# Fitting a nanobody to a mixed surface on an SRPBCC protein

How does a binder satisfy a surface where greasy side chains lie among charged and polar ones? Nonpolar groups favor burial, but covering a polar group costs it its water, a loss best repaid with a well-placed partner. An SRPBCC domain-containing protein from Roseibium sp. poses this problem across its helices, strands and loops.

The target sequence: MTLEKSVSIAVTSNAVFNALTSPQEIVKHFPFEAVTSDCREDGEITFQGAVNGVPFTDYGRITRFEPGKAFAYRYWSTNHGTERRPENELEVRYEIVAGQDQTHLKVVQDRISSPDYFDMMNTAWDHLLGALKQNLESRS

The starting nanobody: EVQLVESGGGLVQTGDSLRLSCAASGSISDFLIMAWFRQAPGKQRELVARVLNDDDIAYADFAKVRFTISRDTAKQTVYLQMSSLRPEDTAVYYCAVFRYFAIYWGQGTQVTVSS

The predicted pose of the binder on its target:
């Protein structure tokens, strides 16, 4: 199953790209406590947090890192209830297109095998993209 | 581990009402989504209703008129009020919460609606 969402944000494409890729930025917009990233294609990215005091880690490998244009990674989480194997990895892809007065962001989450996860993520991405838009547009 | 405990299921007649409860072992304010799912025999589990931490609510089409989701953050509890129950509502009902791209499930509570 593949999930797609889009949002238009009244900021530059570089601002959107930095918000999605910089560890200090990601923790401002997404519900993670810490992020580490090699910030390059074929590099590693990890996302850390806790739910009710129980820690988790998402492990990712960056597959696209194109400043102002694209960012993608394959990932697996300790919360998935699966073994960490290539067939159990999910994929997130961001595509960024600069417009005259706004930037168009498309997120694609791919390799979803669970309908329950799809339903929850379908709602979650609407919320996450709305919050990202609000956060970036309020910075002035 | 997050623990969710559902209660309130049982055997009822067509047209009856039930209120399901889901008690969380911690703060439900920490979750982005709190939801009820159901799984009927031989069917896939399906979303019934969900509420966001900002109180935005959505229902599946079959639930829009007859079911109400709510939460009490002081009691760390999520509710599903079901009315006008029908035999096709017979299922195991699961509480679920979502944060950090992960779903946490309760054990489920059986609801059986006889004709």

Residues are numbered sequentially along each chain, not by an antibody scheme. Each step altered the best design so far and was compared with it. All structures and effects described here were predicted by computer and judged at the interface, not measured.

## Leucine 52 to proline

Changing leucine 52 to proline in CDR2 put the design far behind in the prediction. Leucine had rested against the target's Thr123, and the variant had no reliable binding pose. Proline restricts the backbone and may have distorted the loop. Leucine stayed.

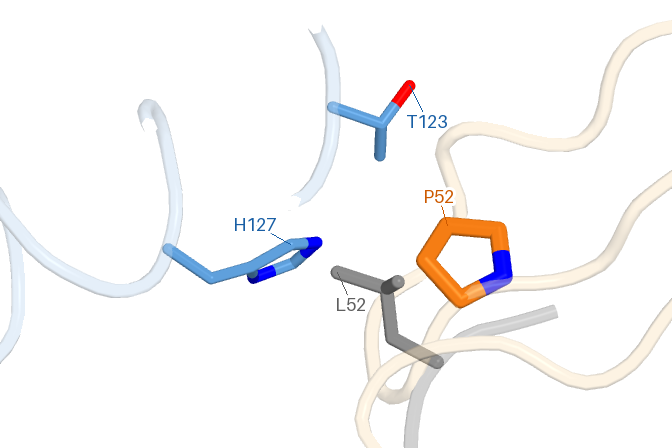
Leucine 52 to proline near Thr123 and His127, with the old side chain gray, the new one orange and target residues blue. In every panel, a dashed line is a polar contact in that particular model; only those that persist from model to model count as bonds in the text.

## Phenylalanine 101 to arginine

Predicted affinity rose sharply with phenylalanine 101 to arginine in CDR3, and the change was kept. The ring had packed against the target's Phe32, Met121, Trp125 and Leu128. Arginine retained Met121 and a backbone hydrogen bond to Tyr117, while adding a salt bridge to Asp58, a hydrogen bond to Tyr73 and packing on Tyr75. Its long chain apparently delivered a charge to polar partners the ring had left unused.

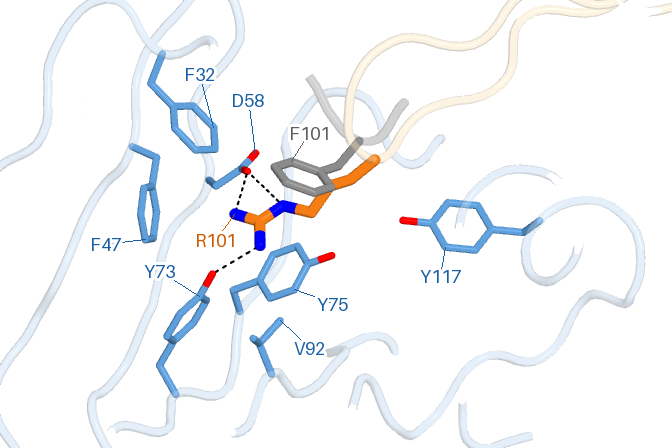
Phenylalanine 101 to arginine, with the target's Asp58, Tyr73, Tyr75 and Tyr117.

## Arginine 101 to lysine

Arginine 101 to lysine was predicted to destabilize the complex greatly, so arginine remained. Lysine still paired with the target's Asp58 and Tyr73, but the backbone hydrogen bond to Tyr117 disappeared. Charge alone seems insufficient: arginine's broad, flat tip can donate hydrogen bonds in arrangements that lysine's single amine cannot.

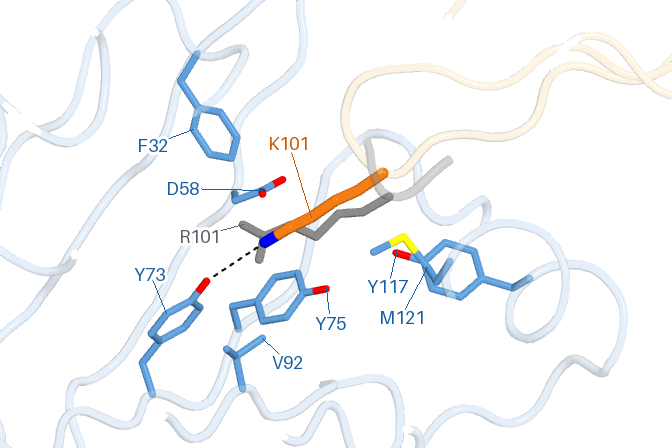
Arginine 101 to lysine, with the target's Asp58, Tyr73 and Tyr117.

## Phenylalanine 98 to leucine

With phenylalanine 98 to leucine in CDR3, the design came out ahead in the prediction and became the best so far. Leucine kept the target's Met120 and Met121 but gave up Tyr117 and Ala124. Elsewhere, the binder's Ser27 backbone and Asp30 gained hydrogen bonds to the target's Asn52, and its Tyr100 traded Phe56 for Phe30. Replacing the rigid ring may have let the loops settle better.

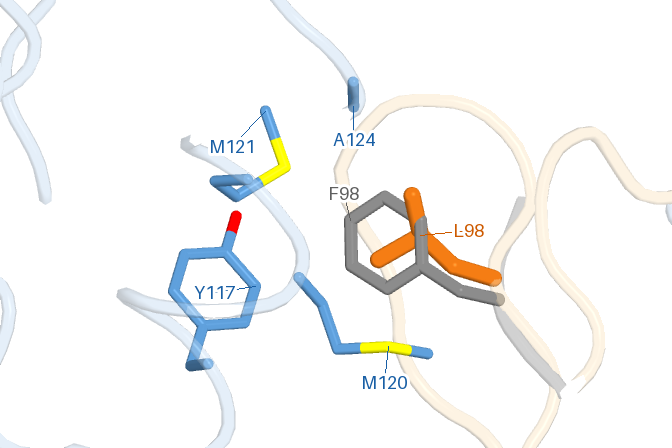
Phenylalanine 98 to leucine, with the target's Tyr117, Met120, Met121 and Ala124.

## Leucine 52 to tyrosine and tyrosine 100 to alanine

Together, leucine 52 to tyrosine and tyrosine 100 to alanine cut predicted affinity steeply, and neither was kept. The new Tyr52 reached the target's His127 as well as Thr123. In CDR3, Tyr100 had nestled among the target's Phe30, Pro31, Phe32, Met121, Trp125 and Leu128, whereas alanine touched only Phe56. Emptying that hydrophobic pocket is the likelier cause, though the changes were not tested separately.

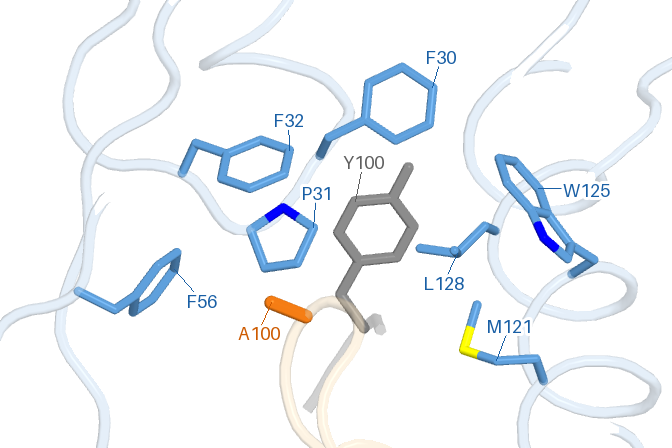
Tyrosine 100 to alanine, with the target's Phe30, Pro31, Phe32, Trp125 and Leu128.

## Leucine 98 to methionine

Leucine 98 to methionine left predicted affinity about the same, and leucine stayed. Methionine added the target's Tyr117 to the Met120 and Met121 contacts, while the binder's Tyr100 lost touch with Trp125. Either nonaromatic, greasy side chain seemed to suit this spot.

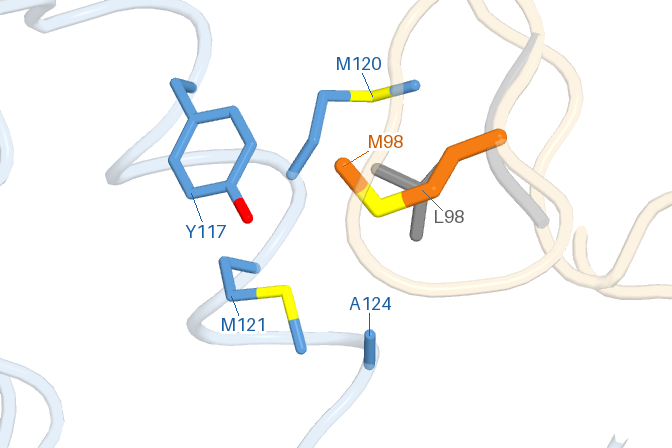
Leucine 98 to methionine, with the target's Tyr117, Met120 and Met121.

## Isoleucine 33 to aspartate and tyrosine 100 to valine

Combining isoleucine 33 to aspartate with tyrosine 100 to valine was predicted to weaken the complex severely. Both were dropped, with no dependable pose to inspect. In CDR1, Ile33 had covered the target's Met120, Thr123 and Ala124, an awkward place for a charge, and valine is probably too short for Tyr100's pocket. Either could be responsible.

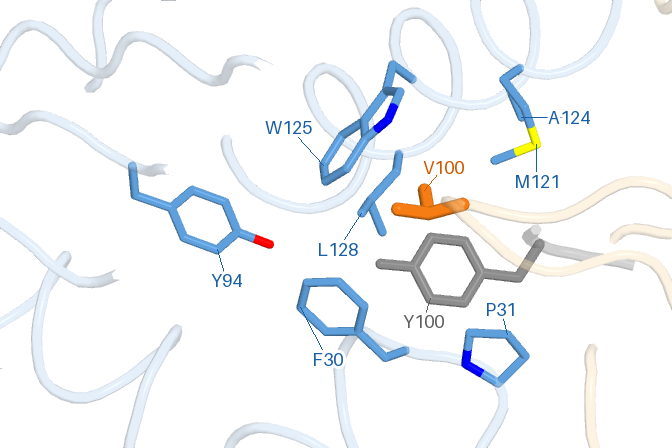
Tyrosine 100 to valine, with the target's Phe30, Pro31, Trp125 and Leu128.

## Arginine 99 to histidine

Predicted affinity increased with arginine 99 to histidine in CDR3, which was carried forward. Arginine had leaned on the target's Pro31 and Val51 without forming a salt bridge. Histidine kept both and added Phe56, although the binder's Tyr100 lost Met121. A compact, mostly neutral ring plausibly suits this nonpolar patch better than an unpaired charge.

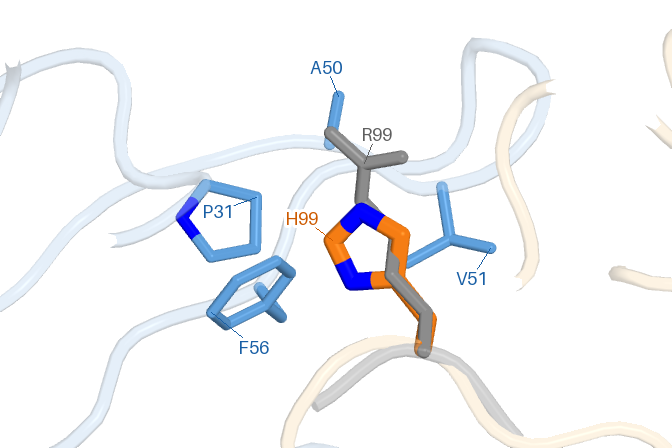
Arginine 99 to histidine, with the target's Pro31, Val51 and Phe56.

## Arginine 101 to tyrosine

Arginine 101 to tyrosine fell far behind in the prediction and was discarded. Tyrosine kept hydrogen bonds to the target's Tyr73 and Tyr117 and packed on Phe32, Tyr75 and Val92, but it could not form the Asp58 salt bridge. The binder's Tyr100 also lost Trp125. A hydroxyl appears to be a poor substitute for the charged group.

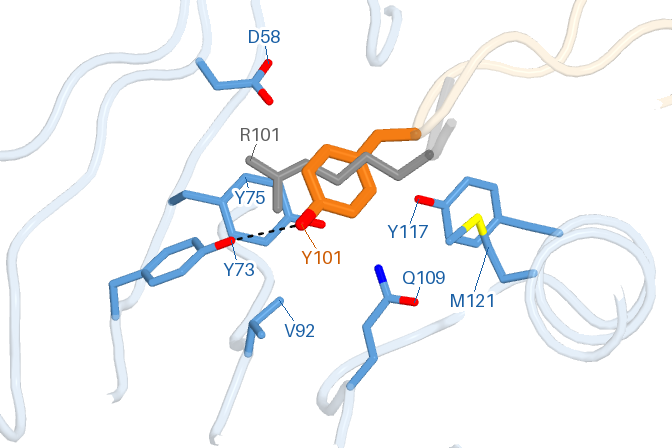
Arginine 101 to tyrosine, with the target's Asp58, Tyr73, Tyr75 and Val92.

## Alanine 35 to aspartate and isoleucine 103 to valine

Alanine 35 to aspartate and isoleucine 103 to valine were jointly predicted to stabilize the complex, and both were kept. Asp35, in CDR1, only grazed the target's Met120, where alanine had packed. Val103, in CDR3, preserved isoleucine's contacts with Tyr117 and Met120. The gains lay elsewhere: the binder's Arg50 formed a salt bridge to Asp119, and its Arg101 a hydrogen bond to Tyr75. These may explain the improvement, but neither change can be credited alone.

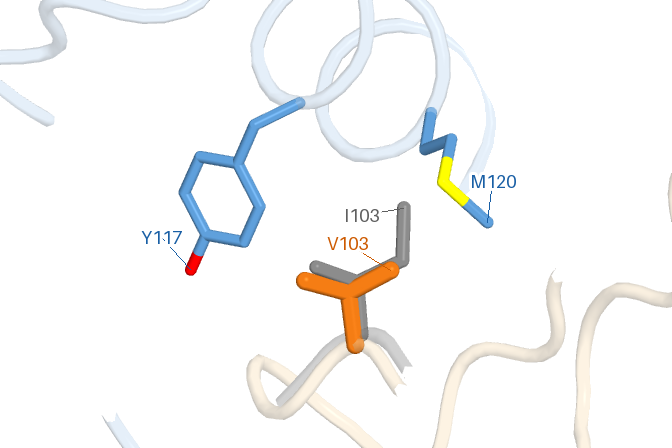
Isoleucine 103 to valine, with the target's Tyr117 and Met120.

## Tyrosine 104 to leucine

Predicted affinity decreased with tyrosine 104 to leucine in CDR3, so tyrosine remained. Leucine kept the target's Val51 and added Asn52 and Val54, but lost the hydrogen bond to Asn79. The binder's Ser27 and Asp30 also let go of Asn52. New contacts from neighboring CDR3 residues apparently did not repay these polar losses.

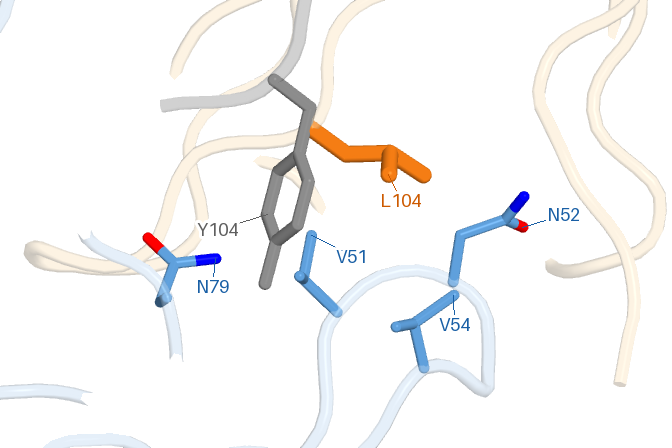
Tyrosine 104 to leucine, with the target's Val51, Asn52, Val54 and Asn79.

## Arginine 50 to asparagine

Arginine 50 to asparagine in CDR2 brought a large drop in predicted affinity and was rejected. Arginine had formed a salt bridge to the target's Asp119 and a hydrogen bond to Thr123. The variant could not be placed with confidence, but a short, neutral asparagine would probably struggle to replace those links.

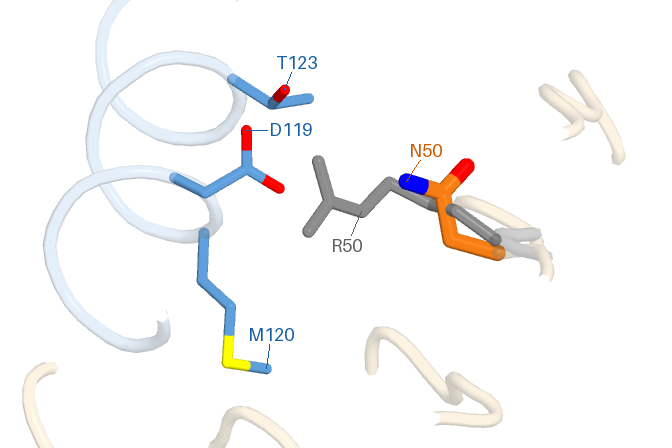
Arginine 50 to asparagine, laid onto the earlier design's pose beside the target's Asp119 and Thr123.

## Asparagine 53 to serine

Asparagine 53 to serine in CDR2 came out level in the prediction and was not adopted. Neither residue made a consistent contact with the target, which probably explains why swapping one small polar group for another mattered little.

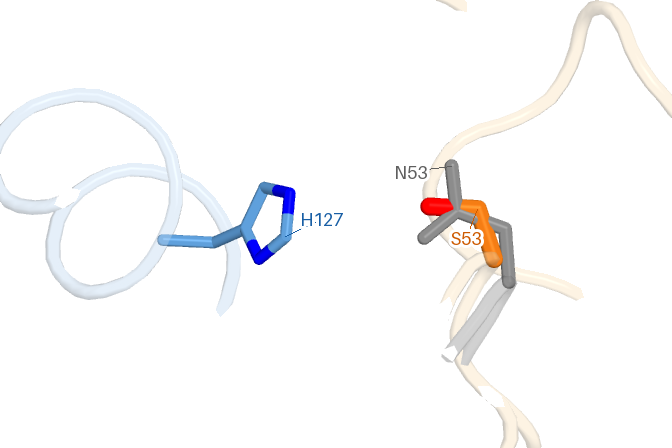
Asparagine 53 to serine, with the target's His127.

## Arginine 101 to phenylalanine

Reverting arginine 101 to phenylalanine was predicted to destabilize the complex heavily, and arginine stayed. The ring packed on the target's Tyr75, Val92, Met121 and Trp125 and kept the backbone bond to Tyr117, but lost the polar links to Asp58, Tyr73 and Tyr75. As with tyrosine here, the binder's Tyr100 lost Trp125, suggesting that neighboring rings compete for room.

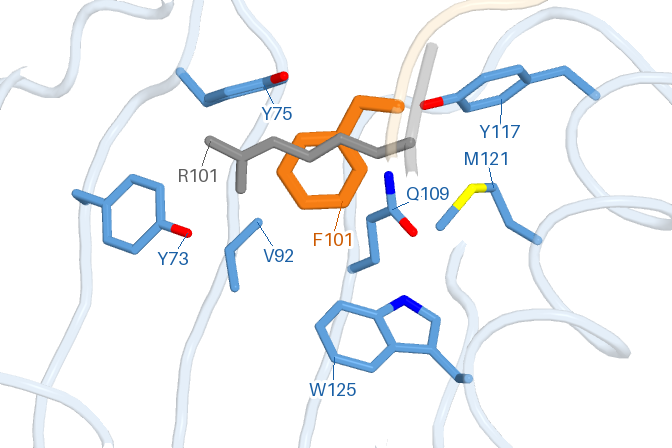
Arginine 101 to phenylalanine, with the target's Tyr73, Tyr75, Val92 and Trp125.

## Alanine 96 to arginine

Alanine 96 to arginine, at the base of CDR3, came out behind in the prediction and was dropped. Alanine had hardly reached the target's Met120, while arginine packed on it and formed salt bridges to Asp116 and Asp119. However, the binder's Asp35 now lay close to the like-charged Asp119, its Phe37 lost Asp116, and its Leu32 lost His127. Repulsion and disturbed packing may have outweighed the new bridges.

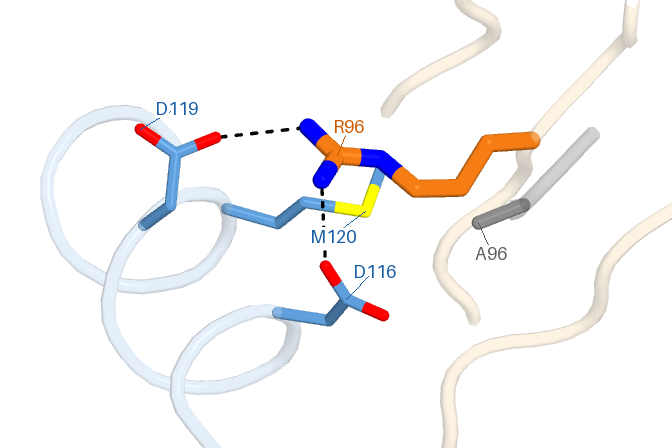
Alanine 96 to arginine, with the target's Asp116, Asp119 and Met120.

## Aspartate 30 to asparagine and leucine 98 to serine

Predicted affinity fell sharply with aspartate 30 to asparagine plus leucine 98 to serine, and neither was retained. Asp30, in CDR1, had hydrogen-bonded to the target's Asn52, and Leu98 had covered Met120 and Met121. Small, polar serine looks a poor match for two methionines, but with paired changes and no trustworthy pose, the cause is uncertain.

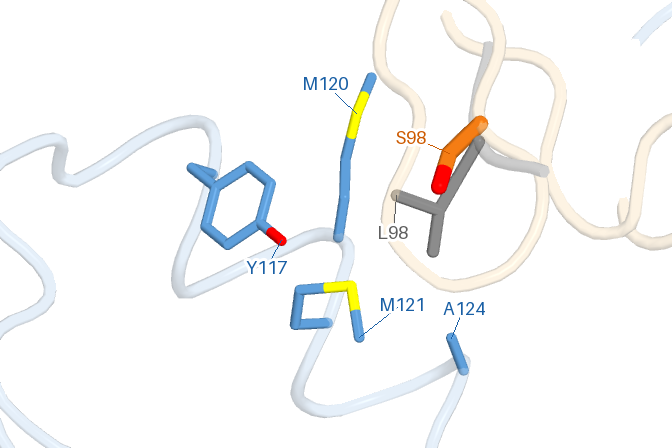
Leucine 98 to serine, with the target's Met120 and Met121.

## Phenylalanine 31 to leucine and arginine 50 to tyrosine

Pairing phenylalanine 31 to leucine with arginine 50 to tyrosine left the design far behind in the prediction, without a convincing pose, and both were discarded. Phe31, in CDR1, had packed on the target's Val51 and Asn52. Tyrosine at 50, like asparagine, lacks a charge for the target's Asp119, though the smaller residue at 31 may also have contributed.

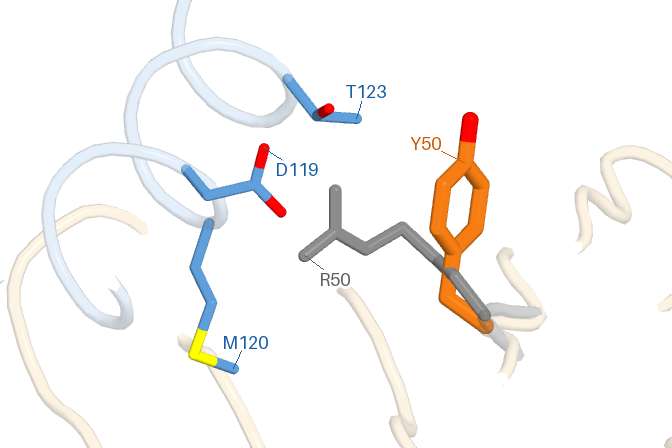
Arginine 50 to tyrosine, laid onto the earlier design's pose beside the target's Asp119 and Thr123.

## Serine 27 to threonine and arginine 101 to lysine

Serine 27 to threonine with arginine 101 to lysine greatly decreased predicted affinity, and neither was kept. Thr27, in CDR1, preserved the backbone hydrogen bond to the target's Asn52. This time lysine held Tyr73 and Tyr117 but lost the Asp58 salt bridge and the Tyr75 hydrogen bond. Its earlier result on its own makes lysine the likely cause, and in neither case did it hold all of arginine's partners.

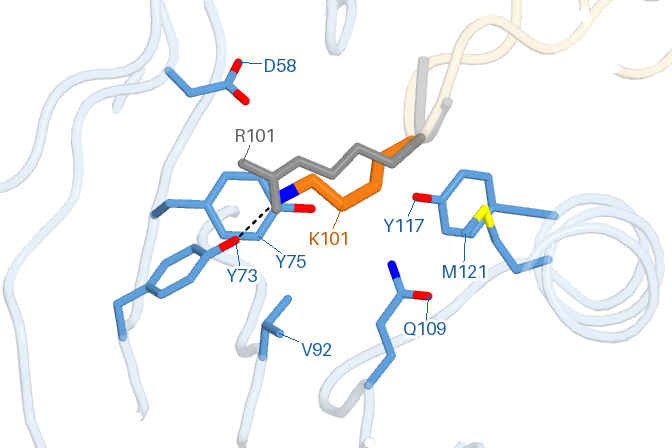
Arginine 101 to lysine, with the target's Asp58, Tyr73, Tyr75 and Tyr117.

## What this target wants

The best design overall carried alanine 35 to aspartate, phenylalanine 98 to leucine, arginine 99 to histidine, phenylalanine 101 to arginine and isoleucine 103 to valine. It came out far ahead of the start in the prediction, with a confidently modelled interface.

Its sequence: EVQLVESGGGLVQTGDSLRLSCAASGSISDFLIMDWFRQAPGKQRELVARVLNDDDIAYADFAKVRFTISRDTAKQTVYLQMSSLRPEDTAVYYCAVLHYRAVYWGQGTQVTVSS

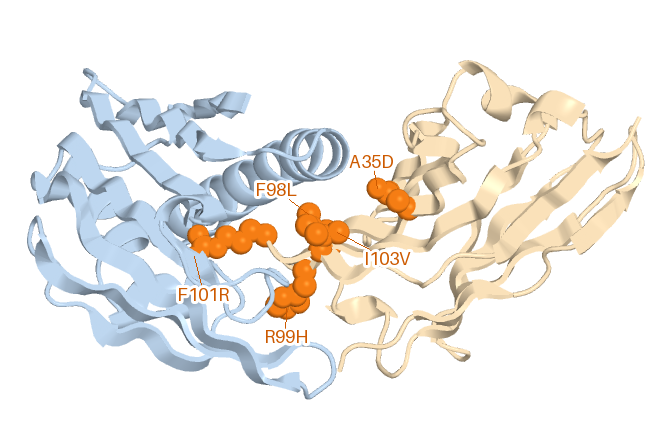
The final complex, with the target pale blue, the binder pale orange and side chains that differ from the start as orange spheres.

Above all, the predictions favored arginine at binder position 101, linking the target's Asp58, Tyr73 and Tyr75 while its backbone bonded to Tyr117. They also favored Arg50 against the target's Asp119 and Thr123, and Tyr104 against Asn79. For nonpolar contacts, they preferred leucine or methionine at 98 on the target's Met120 and Met121, and histidine over arginine at 99. The binder's Tyr100, in the aromatic pocket, and Ile33, on the helix, also appeared worth preserving, although they were only changed in pairs.

The predictions argued against lysine or an aromatic ring at 101, proline at 52, a bulky charge at 96 and, less certainly, small residues at 98 or 100. Across this site, they rewarded polar groups that fitted their partners without disturbing the surrounding packing.